Mutating a minibinder against an actinomycete carrier domain

The target is a carrier domain-containing protein from Actinomycetes, and the sequence used may be just one domain of it. Its binding site is a largely helical surface that mixes nonpolar side chains with small polar ones and includes an acidic residue.

Target sequence: MPTDQYTHVLEILTNYVSTGLLGDENAADLTADTPLLELGVLNSVETARLVAYIRETFGVRLPPASMTAGNFRDLKAIATLVAAQLPEAAADKPVPAGVDGGVRG

Starting minibinder, 92 residues: SKKAKEKLEKIAEELEKLQDEAVEELIEAKEKGGGDIEKVVKKFEKKAKKLKEKYIEIVEEEGVDDEELIRKVRKEFIYFFFDLYFLREILQ

In silico complex, binder last:
Amino acid sequence: MPTDQYTHVLEILTNYVSTGLLGDENAADLTADTPLLELGVLNSVETARLVAYIRETFGVRLPPASMTAGNFRDLKAIATLVAAQLPEAAADKPVPAGVDGGVRG
Amino acid sequence: SKKAKEKLEKIAEELEKLQDEAVEELIEAKEKGGGDIEKVVKKFEKKAKKLKEKYIEIVEEEGVDDEELIRKVRKEFIYFFFDLYFLREILQ
């Protein structure tokens, strides 16, 4: 399910940052919205290593045009980018047949 | 002061232009074999550091009473240098 993919990716990336880049004290405060670039937790070299880790772990090759500060500013943005590239976004993905009556308010 | 605030806003505008130019030149350098990537990085690093020195002077010597603007421009420098060095790493 698409939300499961995002959550799975987010959990793995959160663990990568918390165990590999942060000390125990700082890891307790880590959230998906923590501004990693502004705080210096991710620099350009560490982010390039994270891209390599993503490729090895998820089989995802991120487009070069997507490799920007805006997409790597926090874990939420990174996980969103990675999940959008996963091959399991196939057409047989179960989508709730929610309101597709066409009219929106 | 109003004059100092206007100077910060102009610095942010120049930094945005530099960012667009740096991205364009780095991609172009990669397409030509990558030999010029370090030269392009050094060029824009120098330009951005000059702007950062002006930013520091305005904040420290002239004074600006808009803390949000100060933080916004500081963040734009952080993002500029990140993008510059990140592209250097991934385009090689």

All structures and binding outcomes here are computational predictions, and none has been measured. The starting binder meets the site with its third helix, through Lys75, Tyr79, Phe82, Asp83, Phe86 and Ile90. Every mutation is in the binder, and each mutant is made from the running best and compared with it.

Gln19Thr with Phe86Leu raises predicted affinity, and both are kept. Position 19, in helix 1, makes no lasting target contact in either form. Leu86 keeps the phenylalanine's contacts with target Thr47, Ala48 and Met67 but gives up Val51 and Phe72. Meanwhile, binder Phe82 gains target Thr68 and Phe72, and binder Ile27 reaches target Ala65. The smaller leucine may let the helix settle better, though neither mutation is tested alone.

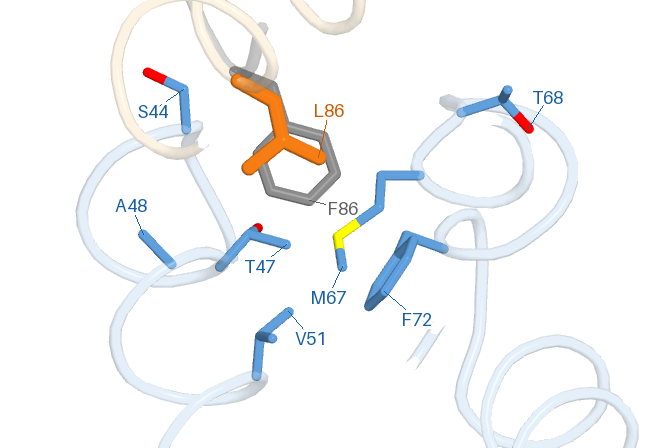
Phe86Leu beside target Thr47, Ala48, Met67 and Phe72, with the old side chain gray, the new one orange and target residues blue. Only one of the repeated predictions is pictured each time, with dashes for its possible hydrogen bonds; a bond that most other predictions lack is treated as absent in the text.

Asp83Thr with Ile90Trp gives a large predicted loss and is dropped. In the running best, Asp83 touches target Thr68 and hydrogen-bonds to the Ala69 backbone, while binder Ile90 rests on target Met67. The mutant cannot be placed reliably, which could reflect a lost hydrogen bond, an oversized indole or both.

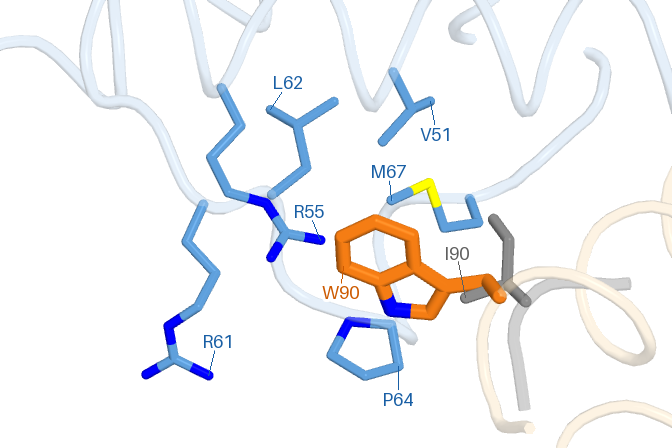
Ile90Trp near target Val51, Pro64 and Met67.

Lys75Tyr with Tyr79Val leaves predicted affinity about level, so the running best stands. Tyr75 lies against target Glu38 as the lysine did, and binder Val79 retains target Ala69 but no longer reaches Leu37. The ring at 79 may be dispensable, unless the two mutations offset each other.

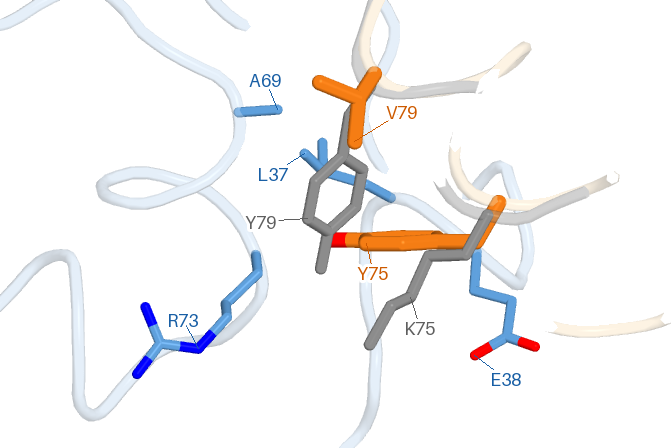
Lys75Tyr and Tyr79Val with target Leu37, Glu38, Ala69 and Arg73.

Lys75Arg outperforms the running best in silico and replaces it. Both side chains touch target Glu38, but arginine adds a salt bridge, probably because its longer reach and broad guanidinium group meet the carboxylate more easily.

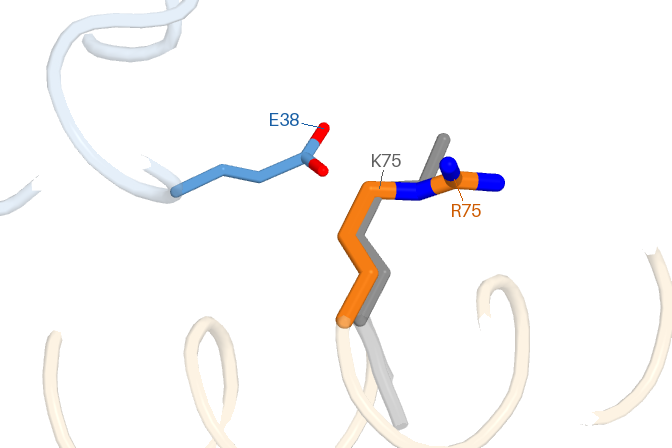
Lys75Arg beside target Glu38.

Val41Ile is computed to be neutral and is not kept. Neither side chain at this helix 2 position engages the target, so the extra carbon adds no contact.

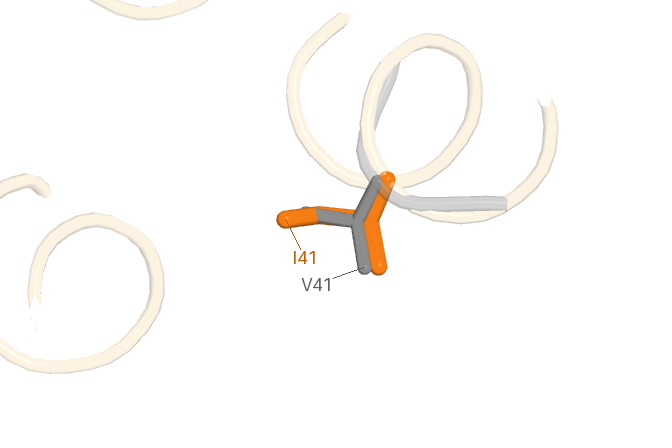
Val41Ile, with no target residue near enough to draw.

Ile90Val makes little difference to predicted affinity, and isoleucine stays. Both branched side chains contact target Ala48 and Met67, and in the mutant binder Leu87 also meets target Pro64. This patch seems to accept a slightly smaller nonpolar residue.

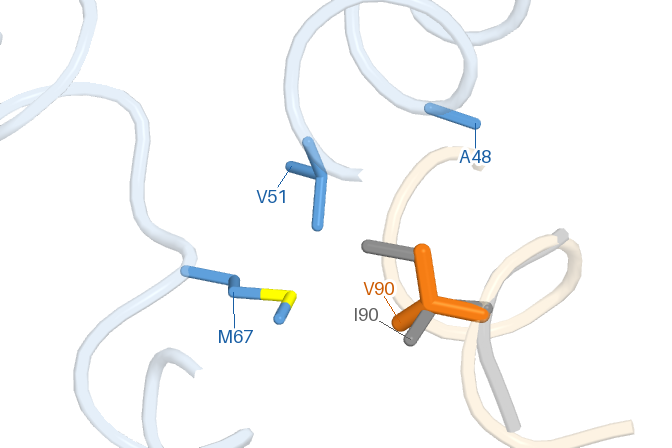
Ile90Val with target Ala48, Val51 and Met67.

With Leu86Trp, predicted affinity falls sharply, so leucine is retained. It fits against target Thr47, Ala48 and Met67, whereas the tryptophan mutant has no dependable binding mode. Together with the earlier move away from phenylalanine, this suggests that room here is limited.

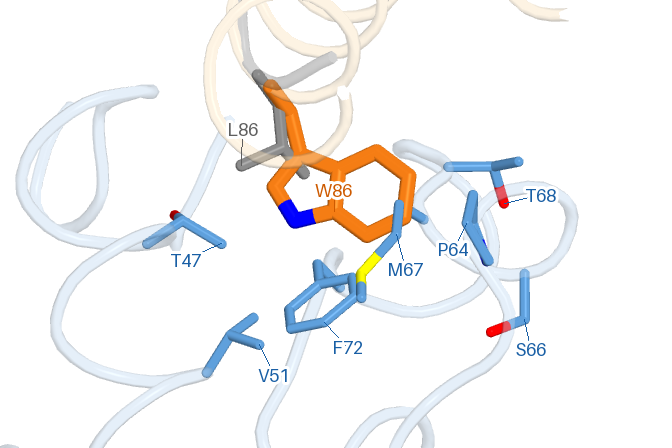
Leu86Trp laid onto the earlier design's pose, among target Thr47, Val51, Met67 and Phe72.

Phe82Tyr is computed to be strongly unfavorable and is discarded. Phe82 nestles among target Leu37, Asn43, Ser44, Thr47, Thr68, Ala69 and Phe72. Adding a single hydroxyl leaves the complex poorly defined, perhaps because this pocket lacks the space or a hydrogen-bond partner for it.

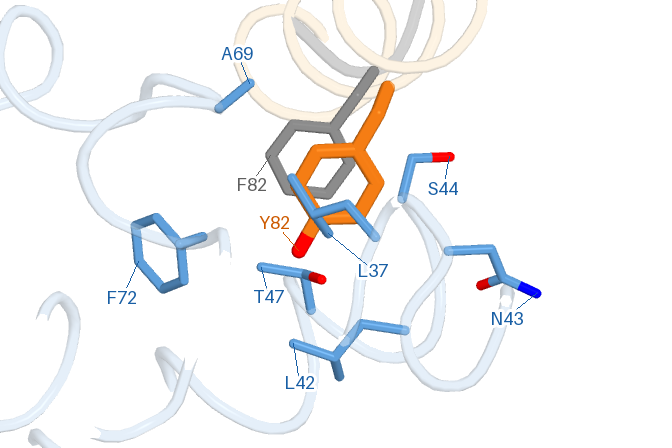
Phe82Tyr laid onto the earlier design's pose, among target Leu37, Leu42, Thr47 and Phe72.

Val23Ile with Ile90Val underperforms by a wide margin in silico, and neither is kept. Val23, in helix 1, has no regular target contact, while Ile90 touches target Ala48 and Met67. The mutant's placement is uncertain, and since Ile90Val alone was neutral, the contacts do not explain the loss.

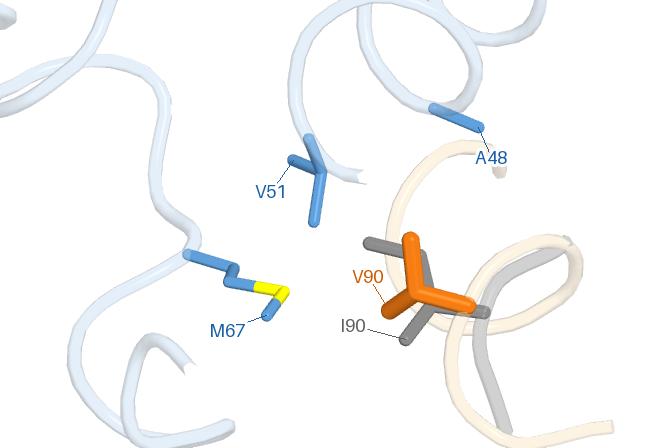
Ile90Val near target Ala48, Val51 and Met67.

Asp83Thr with Leu86Phe lowers predicted affinity steeply, leaving the running best unchanged. The pair alters both the hydrogen-bond partner of target Ala69 and the packing against Thr47, Ala48 and Met67, and no convincing complex emerges. The starting binder accommodated Phe86, and both mutants carrying Thr83 fare poorly, so suspicion falls on removing the aspartate, although that change is not isolated.

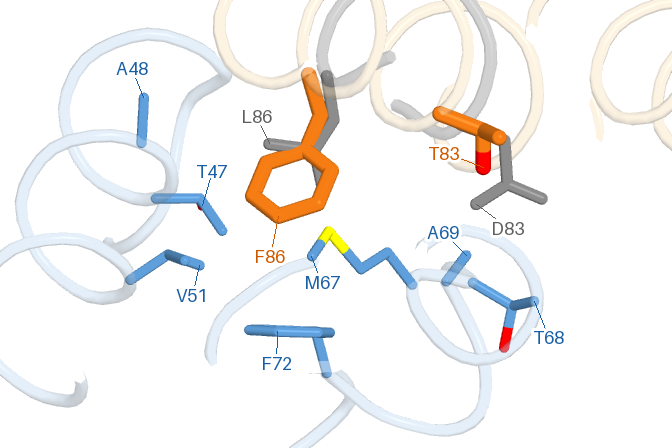
Asp83Thr and Leu86Phe with target Thr47, Met67, Thr68 and Ala69.

Glu76Lys with Glu89Ile brings a predicted gain and becomes the running best. Both lie in helix 3, but position 76 holds no target contact before or after. Glu89 only grazed target Ser44, Val45 and Ala48, whereas binder Ile89 sits firmly against them, and the backbone of binder Phe82 gains a hydrogen bond to target Ser44. This mostly nonpolar patch plausibly suits isoleucine better than a carboxylate, though the charge reversal at 76 may contribute.

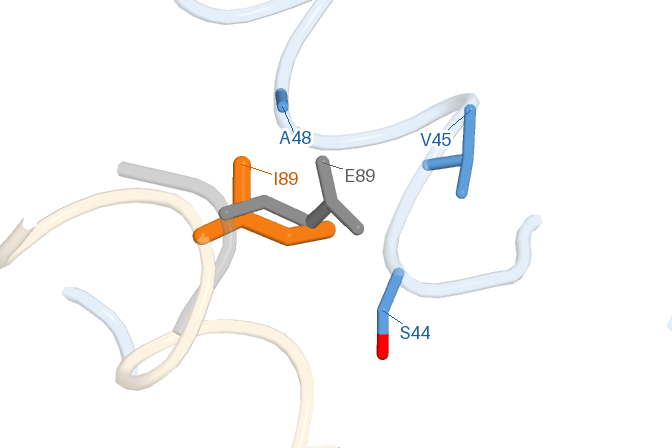
Glu89Ile beside target Ser44, Val45 and Ala48.

Arg71Leu, Phe82Tyr and Leu87Val together produce a large predicted loss and are set aside. Of these helix 3 residues, Arg71 only brushed target Glu38, and binder Leu87 only brushed target Pro64 and Met67. The mutant has no reliable bound position, as with Phe82Tyr alone, so disturbing the phenylalanine's pocket is probably explanation enough.

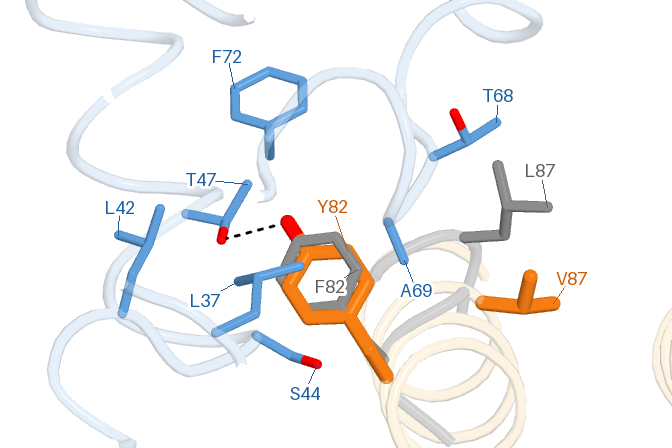
Phe82Tyr and Leu87Val with target Leu37, Ser44, Thr47 and Phe72.

Phe82Leu with Ile89Val is computed to be highly unfavorable and is not carried forward. The mutant cannot be seated with confidence. Leucine may underfill the pocket lined by target Leu37, Thr47 and Phe72, and valine may cover less of Val45 and Ala48, but their effects cannot be separated.

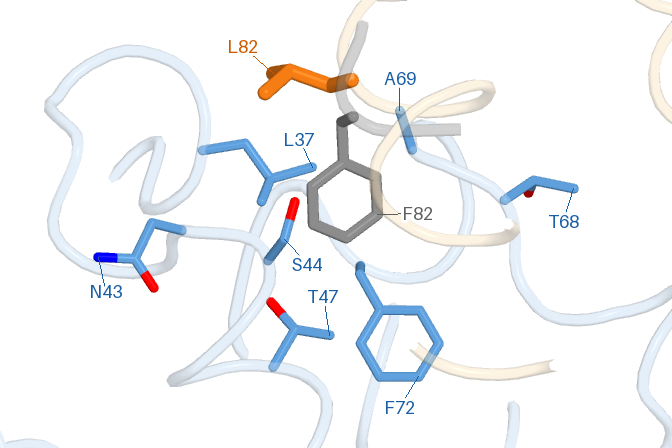
Phe82Leu among target Leu37, Thr47, Ala69 and Phe72.

For Asp83Asn, predicted affinity falls, and aspartate stays. Asparagine preserves the hydrogen bond to the target Ala69 backbone but loses contact with Thr68, while binder Ile78 picks up target Glu38. A charged carboxylate may accept that backbone hydrogen bond more strongly than a neutral amide does.

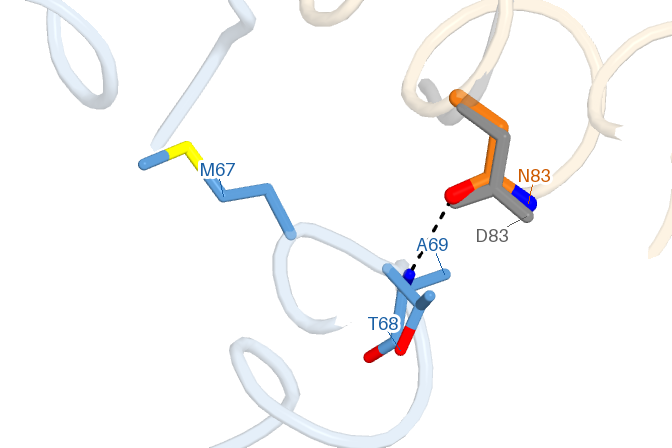
Asp83Asn beside target Met67, Thr68 and Ala69.

Val23Ile alone roughly matches the running best in silico and is not adopted. Neither residue stays in touch with the target. Its earlier loss alongside Ile90Val remains unexplained, since each is neutral singly, albeit in slightly different backgrounds.

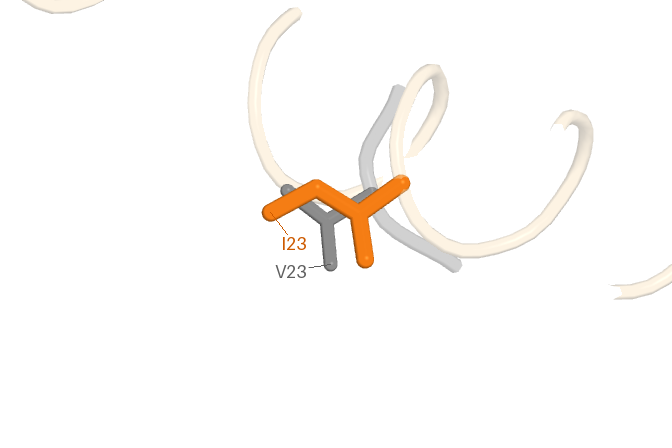
Val23Ile, with no target residue within drawing distance.

Ile89Glu is computed to be unfavorable, so isoleucine remains. The restored glutamate merely skims target Ser44, Val45 and Ala48, and the hydrogen bond between the binder's Phe82 backbone and target Ser44 disappears. Because binder Lys76 is still present, this reversal shows that Ile89 contributes in its own right.

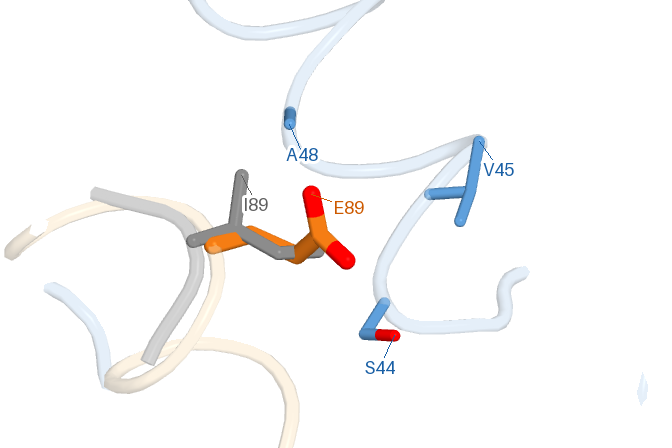
Ile89Glu with target Ser44, Val45 and Ala48.

With Asp20Ser, Glu24Lys and Ile27Phe, predicted affinity rises substantially, and all three helix 1 mutations are kept. Positions 20 and 24 have no persistent target contact in either form. Ile27 also has none by this stage, but Phe27 lies against target Pro64 and Ala65. Aromatic rings often pack well on proline, which may explain the gain, though removing two acidic residues could also matter.

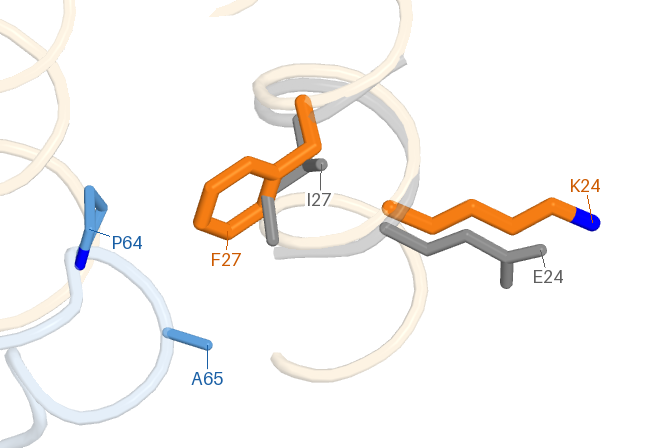
Ile27Phe and Glu24Lys with target Pro64 and Ala65.

Phe27Ile with Ile89Leu underperforms heavily in silico and is dropped. Binder Ile27 holds target Ala65 but loses Pro64, and binder Leu89 holds target Ser44 and Val45 but loses Ala48. Both replacements are still hydrophobic, so shape and reach appear to matter at one or both positions.

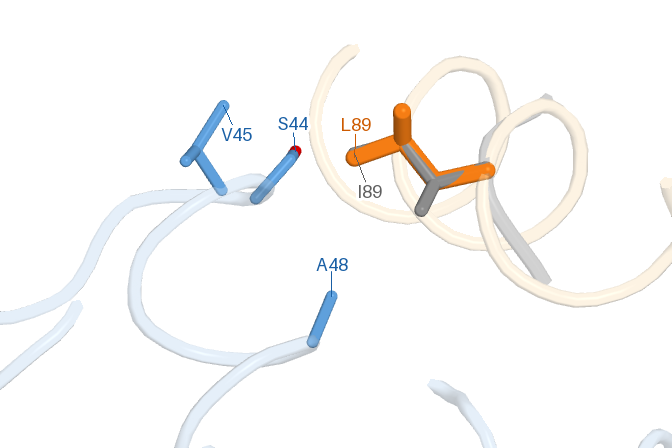
Ile89Leu beside target Ser44, Val45 and Ala48.

Ile78Arg causes a large predicted loss and is rejected. Ile78, in helix 3, leans on target Leu37, whereas arginine makes only glancing contact with Leu37 and Glu38. Binder Ile90 gains target Ala48, but that does not compensate. The likely cost is giving up nonpolar packing without forming a salt bridge.

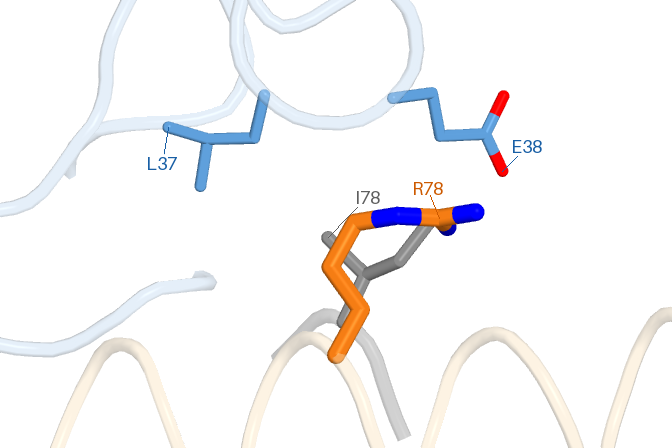
Ile78Arg near target Leu37 and Glu38.

The best design overall carries Gln19Thr, Asp20Ser, Glu24Lys, Ile27Phe, Lys75Arg, Glu76Lys, Phe86Leu and Glu89Ile. It far outperforms the starting binder in silico, and its interface is predicted with confidence.

Final sequence: SKKAKEKLEKIAEELEKLTSEAVKELFEAKEKGGGDIEKVVKKFEKKAKKLKEKYIEIVEEEGVDDEELIRKVRRKFIYFFFDLYLLRIILQ

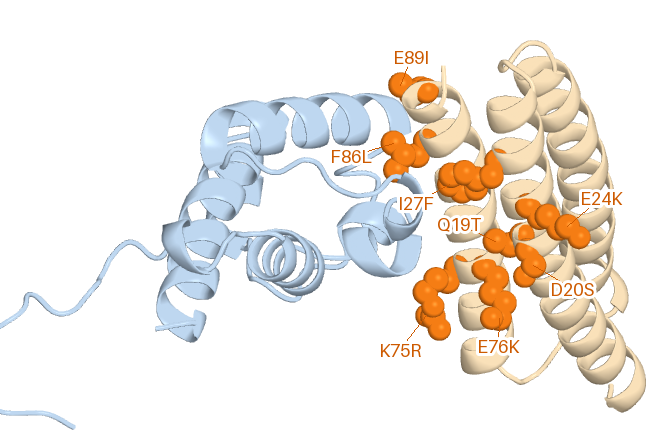
The final complex, with the target pale blue, the binder pale orange and side chains that differ from the start as orange spheres.

The predictions favor a closely fitted nonpolar face on binder helix 3, centered on Phe82 in the pocket around target Leu37, Thr47 and Phe72. Around it they favor medium aliphatic side chains: Ile78 on target Leu37, Leu86 on target Thr47, Ala48 and Met67, Ile89 on target Ser44, Val45 and Ala48, and Ile90 on target Met67. Valine at 90 is tolerated as a single change. From helix 1, binder Phe27 appears to extend the interface usefully to target Pro64 and Ala65, though it is never tested alone.

The preferred polar residues on the binder are Asp83, hydrogen-bonded to the target Ala69 backbone, and Arg75 beside target Glu38, although the final model shows that contact without the salt bridge. The predictions argue against tyrosine at 82, tryptophan at 86, asparagine at 83, arginine at 78 and glutamate at 89. Leucine at 82 and threonine at 83 also look best avoided, on the weaker evidence of combined mutations.